# Substitutions in an antibody Fv against a DUF427 domain-containing protein

The site on this DUF427 domain-containing protein mixes charged and polar groups with aromatic and proline rings, spread over strands and loops. A binder must cover nonpolar surface while compensating any polar group that it removes from water.

Target sequence: MGNKNSRPSAKSGGASMKSASWNGATLASSDKTEVVEGNQYFPPESLKREYLEASTTTSTCPWKGQAHYYNLKVDGKVNKDAAFYYPQPKDAAKQIKDHVAFWKGVTVK

Starting Fv: VH: QVQLVQSGAEVKKPGSSVKVSCKASGGIFSDYAISWVRQAPGQGLEYLGYIFPVNGYARYNQKFKGRVTITADKSTSTAYMELSSLRSEDTAVYYCARDEDPYPSDINLEYWGQGTMVTVSS VL: DVVMTQSPLSLPVTLGQPASISCRSSQSLLDDDGDQYLYWFQQRPGQSPRRLIYKASNRSSGVPDRFSGSGSGTDFTLKISRVEAEDVGVYYCMQIMGITITFGQGTKLEIK

Residues are numbered sequentially along each chain, not by an antibody convention. All structures and outcomes here are computed predictions, and none is a laboratory measurement. Each mutant is made from, and compared with, the best design so far.

## CDR-H2 and the light-chain loops

The mutant combining heavy-chain Y57Q and R59A shows a large predicted loss in affinity. In the starting design, both residues rest against target P8, and Y57 also covers target E37 and G38. The mutant cannot be placed reliably on the target. Smaller side chains plausibly remove needed surface, but their effects cannot be separated, and neither is kept.

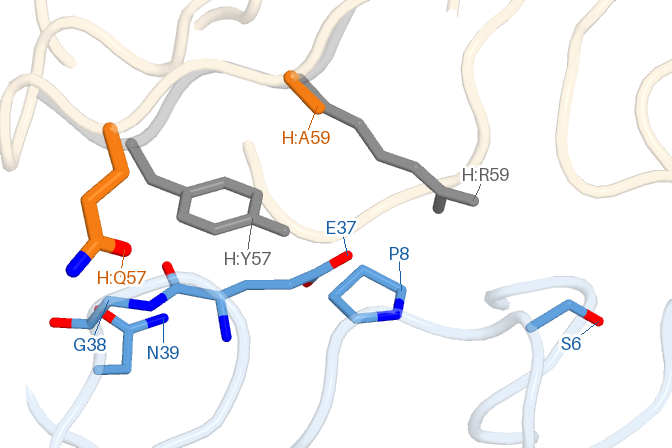
Heavy-chain Y57Q and R59A are laid onto the earlier design's pose near target S6, P8, E37, G38 and N39, with old side chains gray, new ones orange and target residues blue. Only one of the repeated predictions is pictured each time, with dashes for its possible hydrogen bonds; the text counts only contacts that most of the models share.

The light-chain Q27F mutant's predicted binding parallels that of the starting design. Neither glutamine nor phenylalanine makes a lasting target contact from this CDR-L1 position, so the added ring appears to have nothing to cover. Q27 stays.

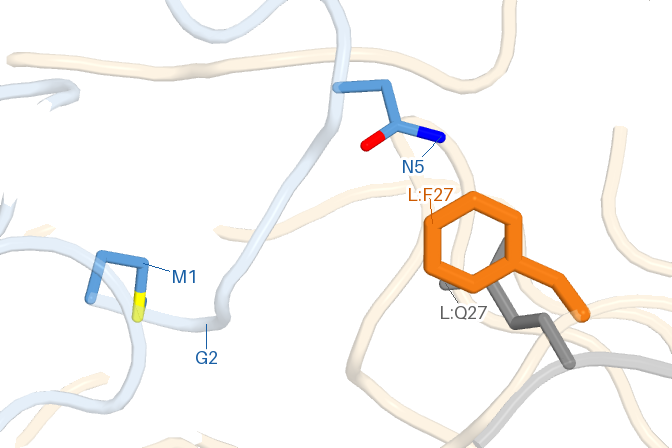
Light-chain Q27F is shown with target M1, G2 and N5.

With heavy-chain Y57F and light-chain G98L together, the complex is predicted to strengthen. F57 lacks the hydroxyl and no longer meets target P8, but its ring stays against target E37 and G38. L98, in CDR-L3, has no persistent contact in this model. Elsewhere, heavy-chain R59 gains a salt bridge to target E37, light-chain I99 reaches target W63, and light-chain I96 leaves target P62. Neither substitution can be credited alone, and both are carried forward.

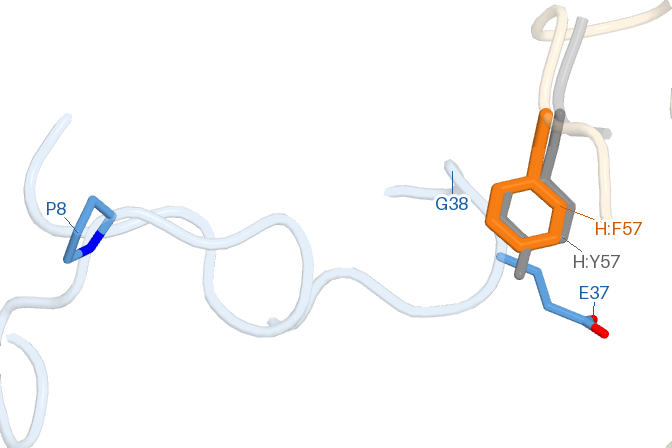
Heavy-chain Y57F is shown with target P8, E37 and G38.

Heavy-chain F52L gives a computed gain in affinity. Leucine lies against target E37, as phenylalanine did. Heavy-chain Y50 now hydrogen-bonds to that glutamate, and heavy-chain Y103 packs against it instead of target N39 and F84. The smaller side chain may let its neighbours settle around the carboxylate. L52 is kept.

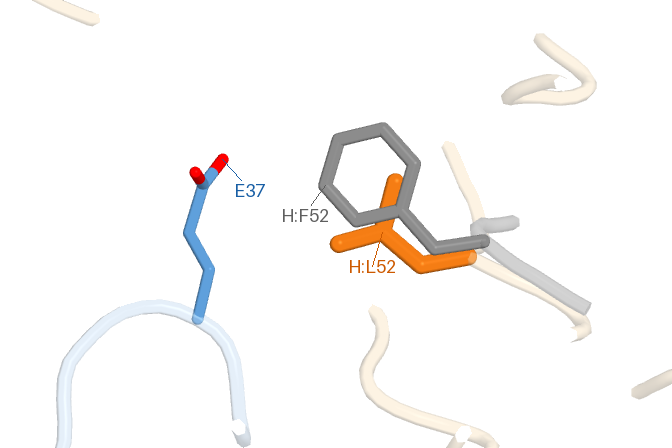
Heavy-chain F52L is shown with target E37.

The light-chain L98F mutant is expected to bind about as well as the best design so far. In that design, L98 now rests on target W63, whereas phenylalanine only grazes target G2. The leucine contact therefore seems dispensable, although L98 remains in place.

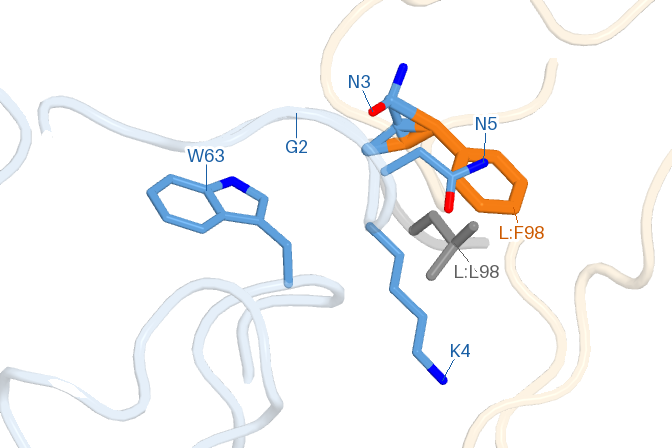
Light-chain L98F is shown with target G2, N3, K4, N5 and W63.

Owing to heavy-chain N55L, the modelled complex weakens. Asparagine hydrogen-bonds to target N39 and to the backbone of target E37 and G38, whereas leucine only packs against N39. Heavy-chain Y103 also loses its hydrogen bond and packing with target E37, while regaining target F84. A hydrocarbon here probably leaves polar target groups without partners, and N55 is retained.

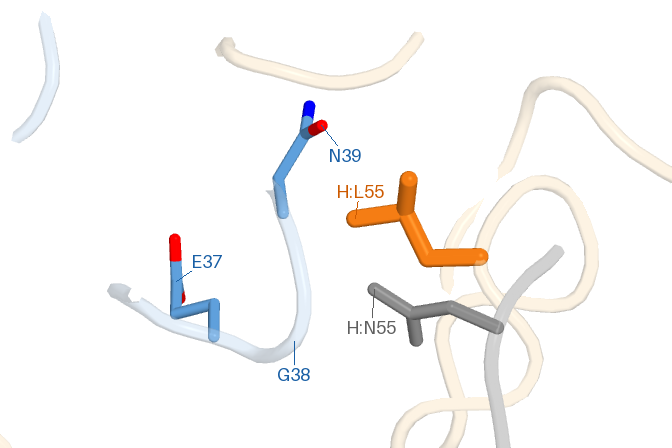
Heavy-chain N55L is shown with target E37, G38 and N39.

Heavy-chain F57I brings a large predicted loss in affinity. Phenylalanine lies across target E37 and G38, while the isoleucine mutant has no dependable binding geometry. Glycine leaves the backbone accessible, and a flat ring may fit there much better than a β-branched side chain. F57 stays.

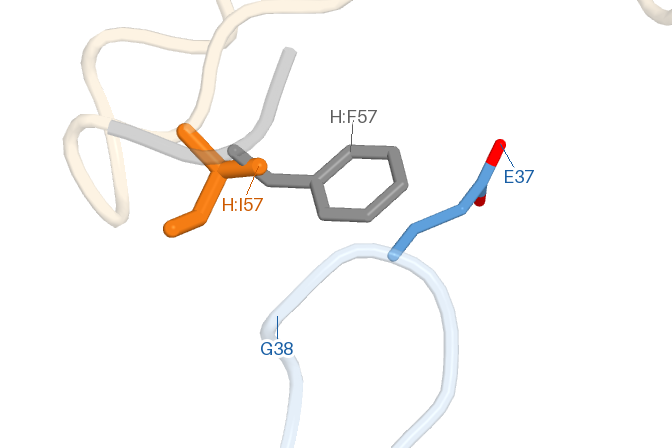
Heavy-chain F57I is shown with target E37 and G38.

The light-chain I99R mutant roughly matches the best design so far in computed binding. Arginine preserves the packing against target W63 and adds a hydrogen bond to the backbone of target A92, while heavy-chain L52 loses contact with target E37. The new bond may only offset the cost of restraining a flexible, charged side chain. The substitution is not adopted.

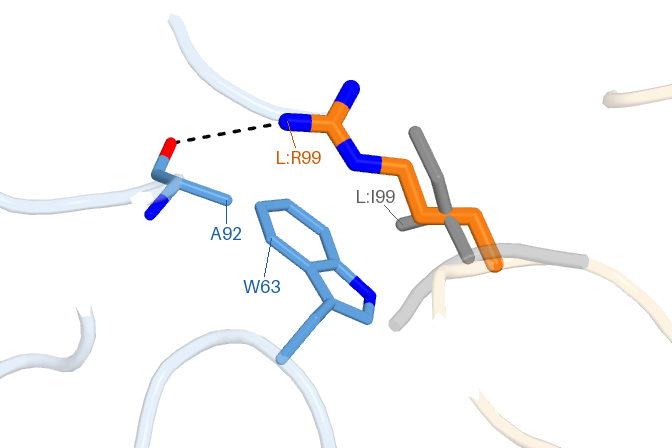
Light-chain I99R is shown with target W63 and A92.

With heavy-chain F57Y and light-chain L98G, which restore the starting residues, the complex is predicted to weaken. Tyrosine still covers target E37 and G38, but glycine gives up target W63, and the binder shifts position. Light-chain I99 also leaves that tryptophan, and target E37 loses both heavy-chain L52 packing and the heavy-chain R59 salt bridge. This supports keeping F57 and L98, without showing which matters more.

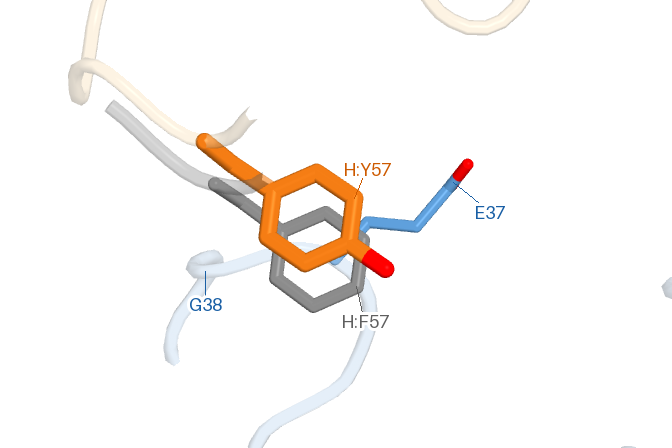
Heavy-chain F57Y is shown with target E37 and G38.

## The surfaces around target W103, P62 and W63

Heavy-chain V54Y yields a predicted gain in affinity. Valine makes no consistent contact from this CDR-H2 position, whereas tyrosine hydrogen-bonds to target N39 and packs against target W103. Its reach, ring and hydroxyl appear to suit a patch where an amide lies near an indole. Heavy-chain D31 also gains a salt bridge to target K104, while heavy-chain P102 leaves target W103. Y54 is carried forward.

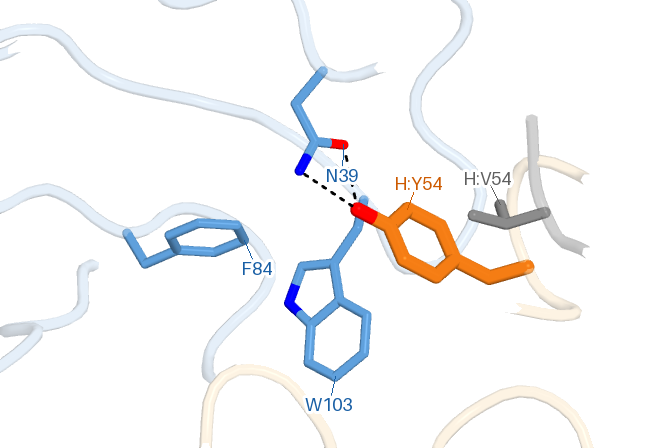
Heavy-chain V54Y is shown with target N39, F84 and W103.

The light-chain Y37W mutant outperforms the best design so far in modelled binding. Tyrosine at this CDR-L1 position contacts target P62, and tryptophan extends the contact to target T60. Light-chain D33 also forms a salt bridge with target K90. Broader coverage and the added charge pair may both contribute, and W37 is kept.

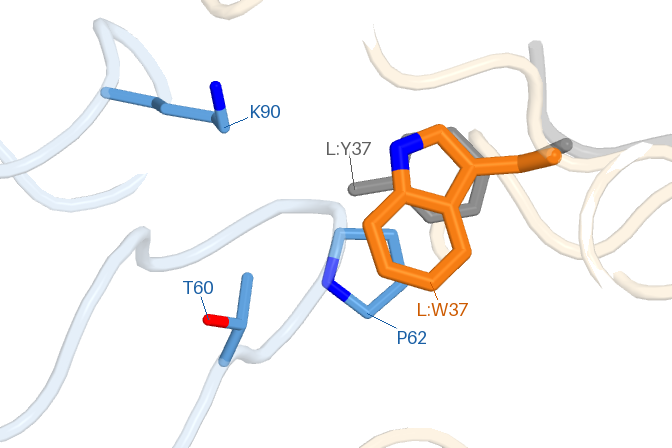
Light-chain Y37W is shown with target T60, P62 and K90.

With light-chain I99T, the predicted strength of the complex stays much as before. Threonine maintains the contact with target W63 and also meets target M1, while heavy-chain P104 loses target Y69. Isoleucine, arginine and threonine all reach the tryptophan and fare similarly, suggesting a tolerant position. I99 stays.

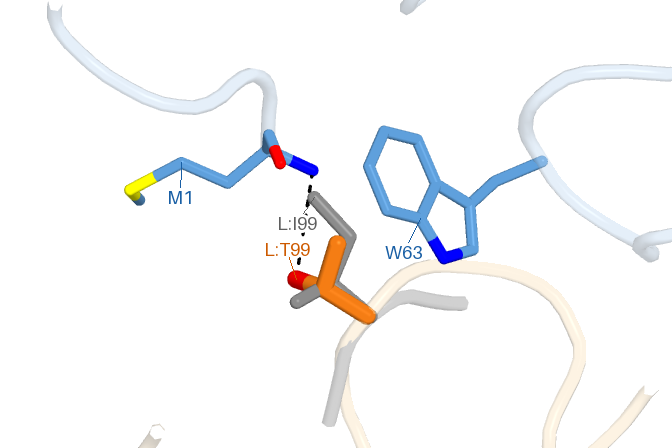
Light-chain I99T is shown with target M1 and W63.

## CDR-H3 and the surrounding loops

The mutant combining heavy-chain D106L and light-chain I96L shows a computed loss in affinity. D106 forms a backbone-to-backbone hydrogen bond with target T60 and rests on target P62, but leucine there only brushes target E37 and C61 through K64. Light-chain L96 meets target P62 more fully than isoleucine did. Heavy-chain D31 loses its salt bridge to target K104, and heavy-chain L52 leaves target E37. Aspartate may help hold CDR-H3 in shape for the backbone bond, although its role is not isolated. Neither substitution is kept.

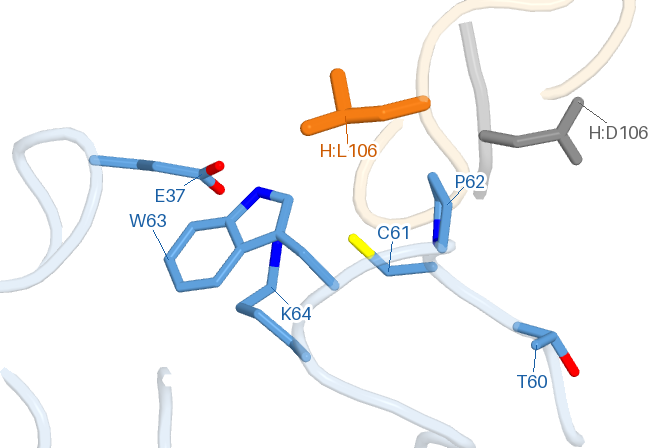
Heavy-chain D106L is shown with target E37 and T60 through K64.

The mutant carrying heavy-chain S105Y and light-chain D33K underperforms the best design so far in predicted binding. Serine only skims target S59 and T60, whereas tyrosine packs against S59 and hydrogen-bonds to the backbone of target T58. The charge reversal, however, trades the salt bridge to target K90 for a glancing contact with target Q88. The bridge from heavy-chain D31 to target K104 also disappears. These losses may outweigh the tyrosine's contacts, whose separate value is unknown. Both substitutions are dropped.

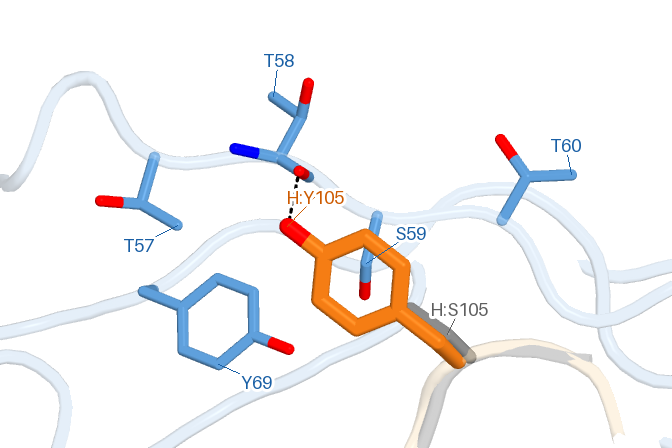
Heavy-chain S105Y is shown with target T57 through T60 and Y69.

Owing to heavy-chain Y103P and light-chain W37F together, the modelled complex weakens greatly. Proline forfeits the tyrosine's hydrogen bonds to target E37 and N39 and scarcely reaches target W103. Phenylalanine keeps target P62 but not T60. The salt bridges from heavy-chain D31 and light-chain D33 are lost, as is heavy-chain L52 packing, although heavy-chain Y54 and N55 gain contacts with target N39 and G38, respectively. Lost polar bonds, a constrained loop and a smaller ring could all contribute. Neither substitution is adopted.

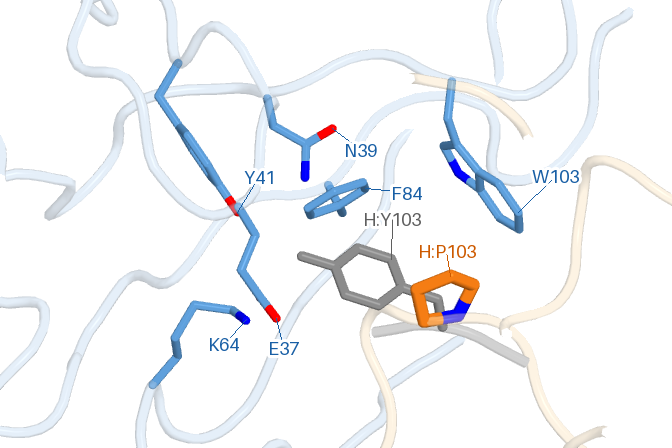
Heavy-chain Y103P is shown with target E37, N39, Y41, K64, F84 and W103.

Heavy-chain F57L produces a large predicted loss in affinity. Leucine retains target E37 but no longer covers target G38. Heavy-chain N55 loses its hydrogen bond to target N39, and heavy-chain L52 and D106 lose their packing against target E37 and P62, respectively. Since leucine and isoleucine both fare poorly, the missing ring is a likelier cause than β-branching alone. F57 is retained.

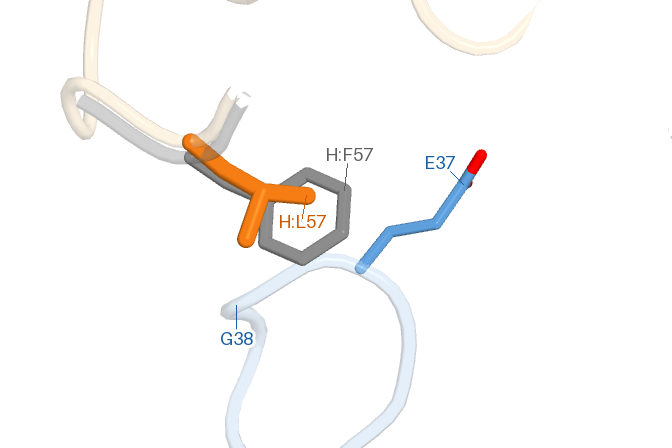
Heavy-chain F57L is shown with target E37 and G38.

## The whole interface

The best design overall is the light-chain Y37W mutant, which also carries light-chain G98L and heavy-chain F52L, V54Y and Y57F. It is predicted to bind far better than the starting Fv, and its interface is modelled with confidence.

Final Fv: VH: QVQLVQSGAEVKKPGSSVKVSCKASGGIFSDYAISWVRQAPGQGLEYLGYILPYNGFARYNQKFKGRVTITADKSTSTAYMELSSLRSEDTAVYYCARDEDPYPSDINLEYWGQGTMVTVSS VL: DVVMTQSPLSLPVTLGQPASISCRSSQSLLDDDGDQWLYWFQQRPGQSPRRLIYKASNRSSGVPDRFSGSGSGTDFTLKISRVEAEDVGVYYCMQIMLITITFGQGTKLEIK

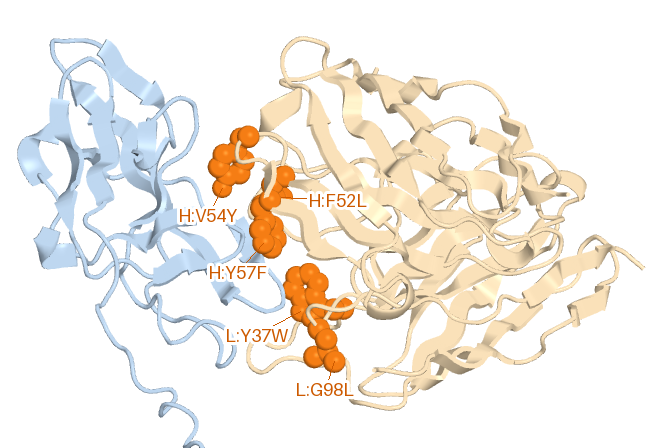
The whole final complex is shown with the target pale blue, the binder pale orange and the side chains that differ from the start as orange spheres.

The predictions favor a binder that surrounds target E37, G38 and N39 with both packing and polar partners. On the heavy chain, this means an aromatic ring at 57, leucine rather than phenylalanine at 52, and a hydrogen-bonding asparagine at 55, with Y50, R59 and Y103 engaging the glutamate. A tyrosine at heavy-chain 54 links target N39 to target W103.

Around target T60 and P62, the models favor a broad tryptophan ring at light-chain 37, alongside the backbone bond from heavy-chain D106. Aspartates complement the target's lysines, with light-chain D31 and D33 facing K90 and heavy-chain D31 facing K104. The single substitutions tried at light-chain 27, 98 and 99 make little predicted difference.

The clearest choices to avoid are aliphatic side chains at heavy-chain 55 and 57. On the less specific evidence of paired substitutions, the predictions also disfavor proline at heavy-chain 103, leucine at heavy-chain 106 and a positive charge at light-chain 33.